# Reading a nanobody interface on an LprI domain

The starting design is a 115-residue nanobody that sits against a mostly helical surface of its target, a lysozyme inhibitor LprI N-terminal domain-containing protein from Alteromonadales.

Target: MTKSNYLLKLTAIVLLTTSQYSFADEACTLAAKATTDEAKRYIQCLDSQIDKAKQAQGSWIQKRKYELTKSQESTGNTQVLPLFMRSIKNNEKYLESACQWRYLIKLPNATTAAISYKLCEIELINQFTESLKHPF

Starting design: QVQLQESGGGLVQPGGSLRLSCAASGSVSSIKFIGWYRQPPGKQREWVATISSDGSTYYADSVKGRFAISRDNAKNTVYLQMNDLKPEDTAVYYCNANSNGGLSWGQGTQVTVSS

Modelled complex:
């Protein structure tokens, strides 16, 4: 009786939780001497990471926009929300120029250039999202 | 997904001109860069020119002043105007796009510069 209960507990806890979360959050990796197919799959993985980062940032933008809209309704201060929205536009412009030179410096290798640009995108999207999380 | 099709290659005499076209279809609004590359006979593929989504243009030293890259957004087409062509410009020319859907290549168009 005690042995069977113990085995069921151990098996259920370890196998189910680690497998699901590891698969969902697996980082993109590329071997030093990657084949063309490995590089293509790596780029697809980076594009998936960009989509995740954009979704997370979008959620935080909507959260802050809602909070600032409520603050405007309660205080009458109409200046904050437009400044917030301007910062979002300016971050998009900054990201483009900041990542563009990282692409160009890798030419003539088109694959390496694409990878460099996408890694830069992930980093800068995540950095701006972290700034949105700061309390006010 | 972005699909690319090159056209405009052909046979031309030294000193002549050609204009290559790279027509893009699919997820064209996600394109960040379109570039021209060329592969001379028996040599590795080399970079020629790039245009970014903001319209900035960049060239390899070997083609500066002779080649011009441009874009027609209405037609989703990038052009490579090649002037003062030389025998060493003989190659298969490929366009390439970096987009949110990955890195895409066209099939290539042959340019031959010969007397």
């Amino acid at each position: 009786m005690t042995k069977s209960n113990y085995l069921l507990k151990l098996t259920a806890i370890v196998l189910l939780t680690t497998s699901q979360y590891s698969f969902a959050d697996e980082a993109c990796t590329l071997a030093a001497k990657a084949t063309t197919d490995e590089a293509k799959r790596y780029i697809q993985c980076l594009d998936s990471q960009i989509d995740k980062a954009k979704q997370a940032q979008g959620s935080w933008i909507q959260k802050r926009k809602y909070e600032l809209t409520k603050s405007q309704e309660s205080t009458g201060n109409t200046q904050v929300l437009p400044l917030f929205m301007r910062s979002i536009k300016n971050n998009e412009k900054y990201l483009e120029s900041a990542c563009q030179w990282r692409y160009l410096i890798k030419l003539p290798n088109a694959t390496t250039a694409a990878i460099s640009y996408k890694l830069c995108e992930i980093e800068l999207i995540n950095q701006f999202t972290e700034s949105l999380k700061h309390p006010f | 997904q972005v699909q690319l099709q090159e056209s405009g290659g052909g046979l031309v005499q030294p000193g002549g001109s050609l204009r290559l076209s790279c027509a893009a279809s699919g997820s064209v609004s996600s394109i960040k860069f379109i570039g021209w590359y060329r592969q001379p006979p028996g040599k590795q593929r080399e970079w020629v020119a790039t245009i970014s989504s903001d319209g900035s243009t960049y060239y390899a030293d070997s083609v500066k002043g002779r080649f011009a890259i441009s874009r027609d957004n209405a037609k989703n087409t990038v052009y490579l105007q090649m002037n003062d062509l030389k025998p060493e410009d003989t190659a298969v020319y490929y366009c390439n796009a970096n987009s949110n859907g990955g890195l895409s290549w066209g099939q290539g168009t042959q340019v031959t510069v010969s007397s």

Numbering runs sequentially along each chain rather than following an antibody scheme. The binder's CDR1 rests against target Y103 and Y117, CDR2 hydrogen-bonds to target E96 and Q100, and the CDR3 backbone bonds to target D47 and K118. Framework residues Y37, W47 and W105 cover target L107, P108 and A110. All structures and outcomes here are computed predictions, untested by experiment.

## Trial 1: D to N at position 54

Q: Binder D54, in CDR2, hydrogen-bonds to target Q100 but lies near the similarly negative target E96. What does a neutral amide do here?

A: Predicted affinity is lower. The asparagine only grazes E96 and loses the bond to Q100, which may cost more than relieving the repulsion gains.

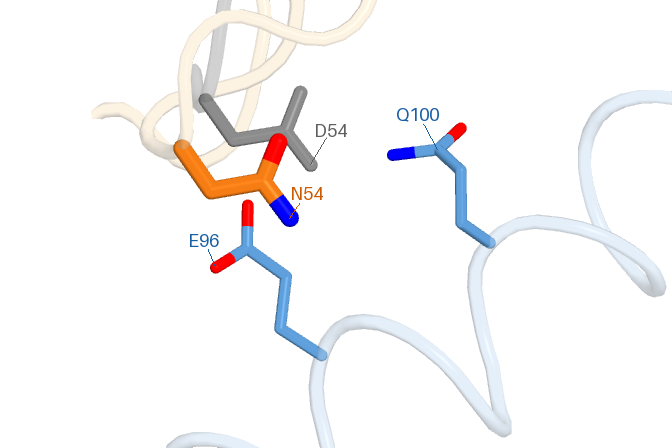
D to N at position 54 beside target E96 and Q100, with the old side chain gray, the new one orange and target residues blue. In every panel, a dashed line is a polar contact in that particular model; the text counts only contacts that most of the models share.

## Trial 2: D to K at position 54, S to T at position 56

Q: Binder D54 bonds to target Q100 beside target E96, while binder S56 just brushes Q100. How do a reversed charge and an added methyl fare?

A: This is expected to be a weaker binder. The lysine lies against E96, the threonine still skims Q100, and binder K32 gains a salt bridge to target E121. Losing the Q100 bond is again a plausible cause.

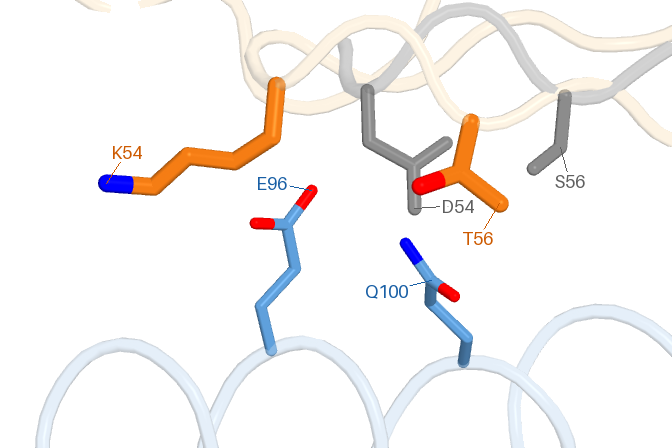
D to K at position 54 and S to T at position 56, with target E96 and Q100.

## Trial 3: F to S at position 33, S to P at position 99

Q: Binder F33, in CDR1, contacts target Q100, Y103 and Y117, and binder S99, in CDR3, bonds through its backbone to target K118. What follows from swapping both?

A: Predicted affinity falls sharply, and the binder cannot be placed reliably. Serine may leave too little nonpolar surface, or proline may distort the loop.

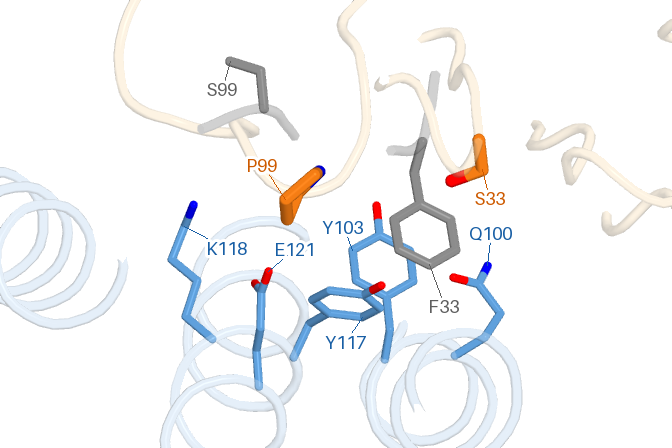
F to S at position 33 and S to P at position 99, with target Q100, Y103, Y117 and K118.

## Trial 4: N to K at position 98

Q: Binder N98, in CDR3, nestles against target Y103 and A114. How does lysine compare?

A: A much weaker binder is expected, with no dependable pose. A long, positive side chain probably suits neither this largely nonpolar spot nor nearby target K118.

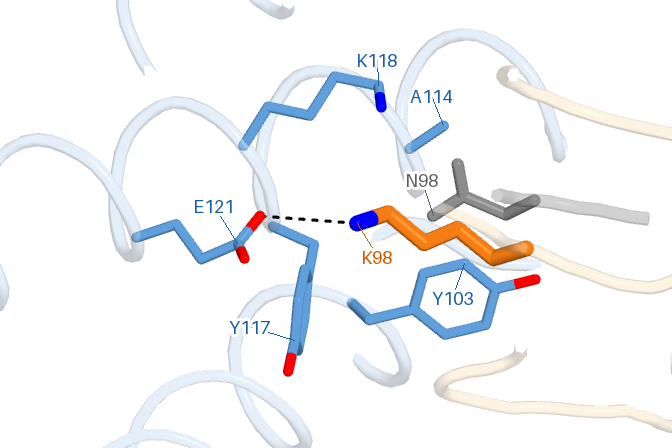
N to K at position 98, with target Y103, A114, Y117 and K118.

## Trial 5: N to L at position 96, G to D at position 102

Q: In CDR3, binder N96 lightly touches target Y103 and A110, and the backbone of binder G102 bonds to target D47. What do leucine and aspartate bring?

A: Predicted affinity is far lower, and the complex is uncertain. The new aspartate could repel D47, although the leucine may also contribute.

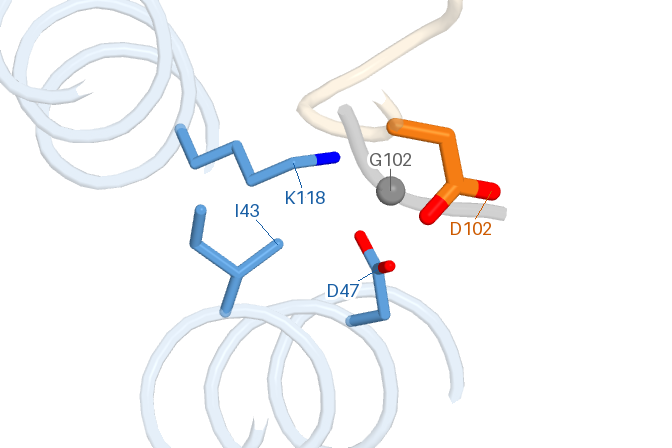
G to D at position 102, with target I43, D47 and K118.

## Trial 6: S to G at position 99, L to R at position 103

Q: Binder S99 makes a backbone bond to target K118, and binder L103, also in CDR3, covers target A110 and T111. How does this pair fare?

A: The variant is expected to be a far weaker binder, and its placement is unresolved. Arginine may put charge on a patch suited to leucine, while glycine may loosen the loop.

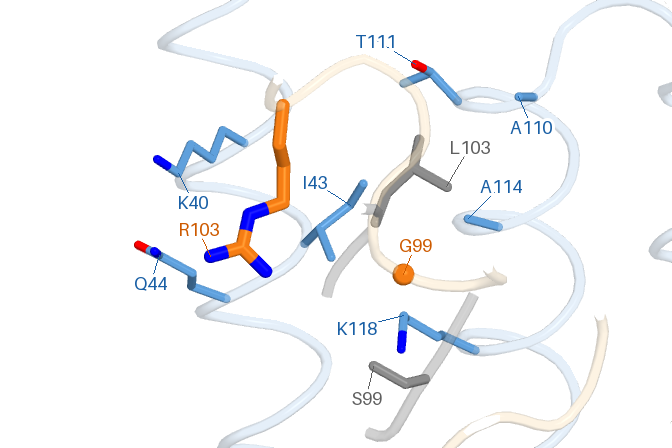
S to G at position 99 and L to R at position 103, laid onto the earlier design's pose, with target A110, T111, A114 and K118.

## Trial 7: F to Y at position 33, Y to L at position 58

Q: Binder F33 meets target Q100, Y103 and Y117. Binder Y58, in CDR2, bonds to Q100 and leans on target L104. What happens when both change?

A: Predicted affinity drops steeply, leaving no trustworthy pose. Leucine cannot make the tyrosine's hydrogen bond, and the added hydroxyl at position 33 may crowd the site.

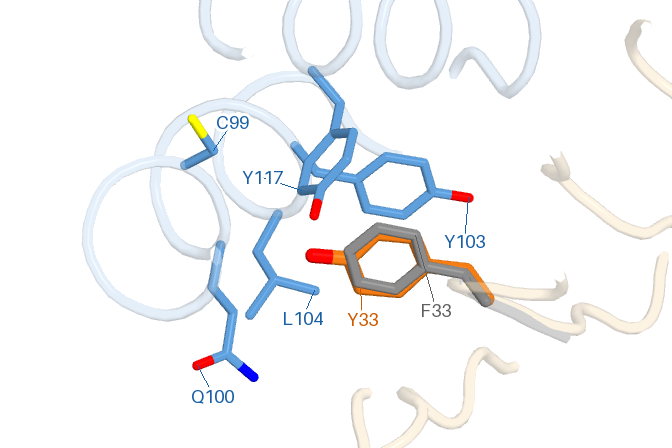
F to Y at position 33, with target Q100, Y103, L104 and Y117.

## Trial 8: F to L at position 33

Q: The ring of binder F33 lies against target Q100, Y103 and Y117. What does leucine do in its place?

A: Predicted affinity is higher, and this variant replaces the start as the running best. Leucine keeps the contacts with both tyrosines, while binder S52 now meets Q100 and binder L103 reaches target A114. A smaller hydrophobic side chain may let the neighboring loops settle closer.

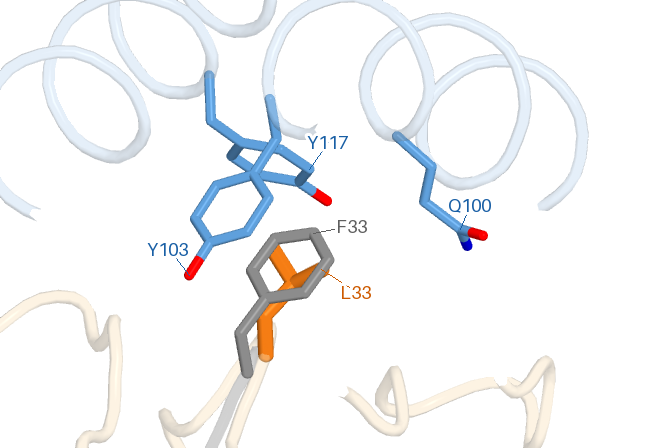
F to L at position 33, with target Q100, Y103 and Y117.

## Trial 9: S to N at position 56, N to V at position 98

Q: In the running best, binder S56 grazes target Q100, while binder N98 touches target A114 and bonds to target K118. How do asparagine and valine compare?

A: A much stronger binder is expected, and both swaps are kept. Binder N56 hydrogen-bonds to Q100, and binder V98 fits against target Y103 and A114 without the K118 bond. The new bond, the nonpolar fit or both could explain the gain.

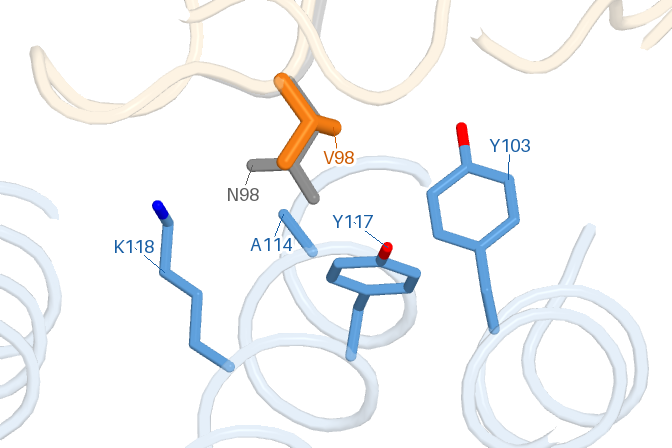
N to V at position 98, with target Y103, A114, Y117 and K118.

## Trial 10: L to I at position 33, L to G at position 103

Q: Binder L33 contacts target Y103 and Y117, and binder L103 spans target A110, T111 and A114. What comes of replacing both leucines?

A: Predicted affinity is much lower. Isoleucine touches both tyrosines and target Q100, but glycine scarcely reaches target K40 and T111. Binder N56 and Y58 lose their bonds to Q100, though binder K32 no longer sits near the like-charged target K54. Lost packing at binder position 103 is a likely cause, without ruling out the isoleucine.

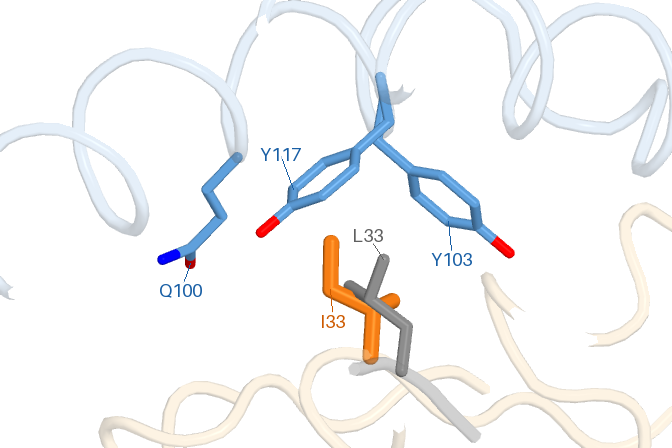
L to I at position 33, with target Q100, Y103 and Y117.

## Trial 11: S to R at position 53, D to N at position 54

Q: In CDR2, binder S53 skims target E96, and binder D54 sits near that acid while bonding to target Q100. What does a more positive loop do?

A: Predicted affinity is essentially unchanged, so the running best stays. Arginine only brushes E96, and binder K32 now touches target E121 but also nears the positive target K118. The asparagine keeps the Q100 bond, which may explain the difference from trial 1.

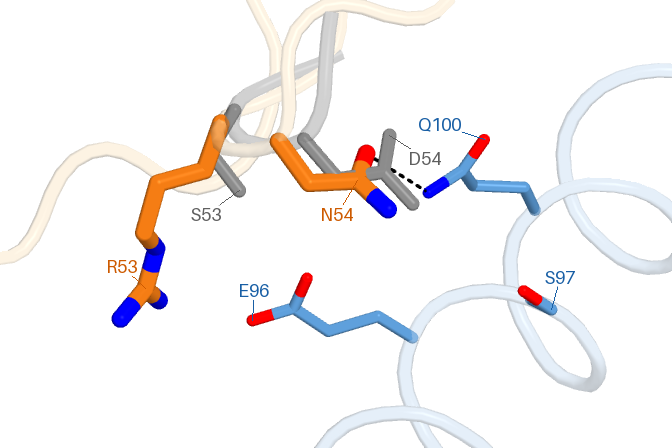
S to R at position 53 and D to N at position 54, with target E96, S97 and Q100.

## Trial 12: Y to E at position 58, G to K at position 101

Q: Binder Y58 bonds to target Q100 and rests on target L104, while binder G101, in CDR3, grazes target D47. How do two charged residues fare?

A: The expected result is a far weaker binder with no reliable pose. Losing the tyrosine's contacts may be responsible, or lysine may disturb the shape of CDR3.

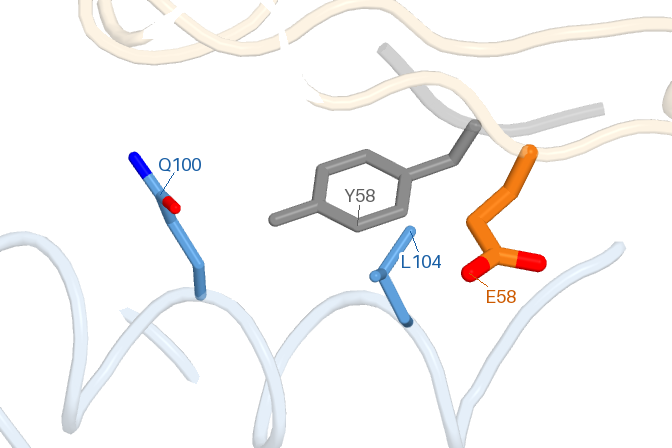
Y to E at position 58, with target Q100 and L104.

## Trial 13: S to T at position 52, L to S at position 103

Q: Binder S52, in CDR2, touches and hydrogen-bonds to target Q100, and binder L103 covers target A110, T111 and A114. What do these swaps do?

A: Predicted affinity falls a long way. Threonine still touches Q100, but binder positions 52, 56 and 58 all lose their bonds to it, and the new serine hardly reaches A114. As in trial 10, removing the leucine may unsettle the wider interface, though neither trial isolates it.

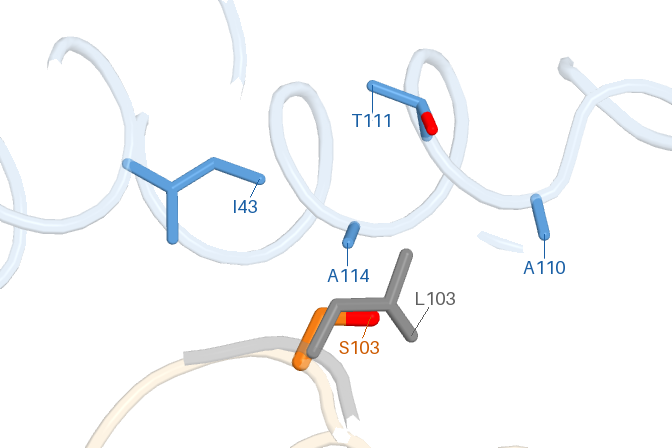
L to S at position 103, with target I43, A110, T111 and A114.

## Trial 14: G to F at position 102

Q: Binder G102 bonds to target D47 through its backbone. What does adding an aromatic ring do?

A: This is expected to be a much weaker binder. The ring lies against target K40, and the backbone bond to D47 shifts to binder G101. Glycine probably allows a close approach or loop shape that larger residues disrupt.

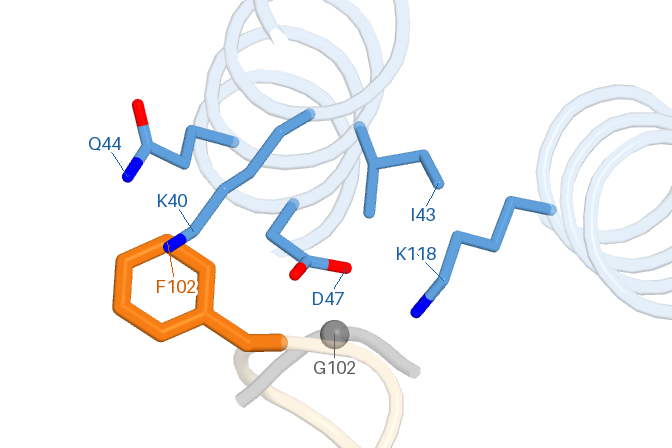
G to F at position 102, with target K40, I43, Q44 and D47.

## Trial 15: S to A at position 52, N to G at position 100

Q: Binder S52 contacts and bonds to target Q100, while binder N100, in CDR3, brushes target D47, K54 and K118. What follows from trimming both?

A: Predicted affinity is higher, and both swaps join the running best. Alanine rests on Q100 without a hydrogen bond, binder Y58 adds packing against Q100, and glycine grazes only D47. Smaller side chains may ease the fit, but neither swap can be credited alone.

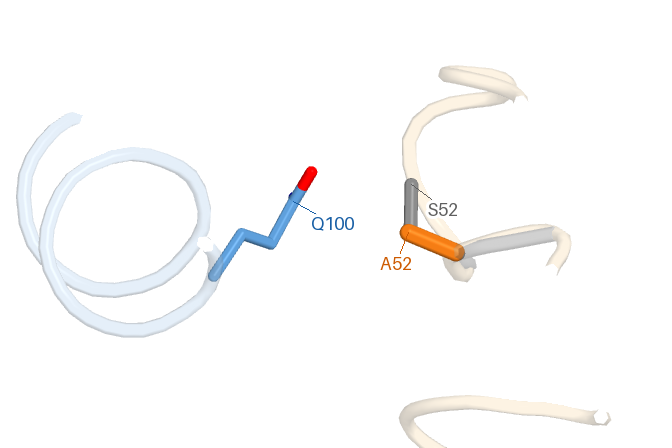
S to A at position 52, with target Q100.

## The resulting design

The design from trial 15 is the best overall: QVQLQESGGGLVQPGGSLRLSCAASGSVSSIKLIGWYRQPPGKQREWVATIASDGNTYYADSVKGRFAISRDNAKNTVYLQMNDLKPEDTAVYYCNAVSGGGLSWGQGTQVTVSS

It carries F to L at position 33, S to A at position 52, S to N at position 56, N to V at position 98 and N to G at position 100. Its interface is confidently modelled, and its predicted affinity is far higher than the start's.

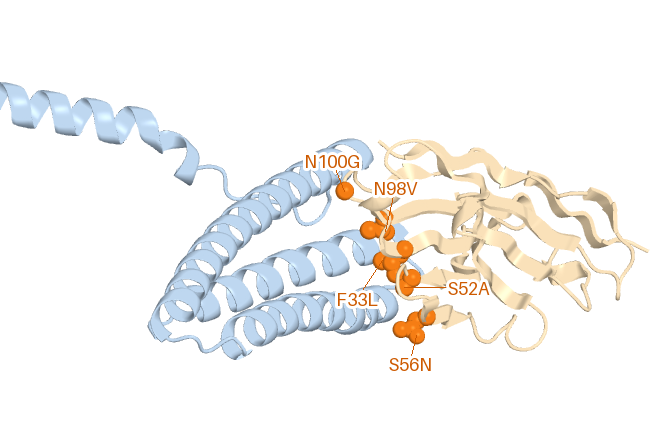
The final complex, with the target pale blue, the binder pale orange and side chains that differ from the start as orange spheres.

## What this target wants from a binder

The predictions favor moderately sized hydrophobic side chains: leucine at binder position 33 against target Y103 and Y117, valine at 98 against target A114, and leucine at 103 over target T111 and A114. The binder's aromatic Y37, W47 and W105, never varied, cover target L107, P108 and A110.

Around target Q100, they favor a hydrogen-bonding side chain at binder position 54 and tyrosine at 58, with room for alanine at 52. Binder N56 arrives with a large gain, although its bond to Q100 is absent from the final model. In CDR3, they favor binder S99 and G102, whose backbones bond to target K118 and D47, and accommodate glycine at 100.

Single swaps argue against lysine at binder position 98 and bulk at 102. Paired swaps suggest, less firmly, avoiding polar replacements at 33, loss of the tyrosine at 58, and tiny or charged residues at 103. Making CDR2 more positive near target E96 brings no predicted gain.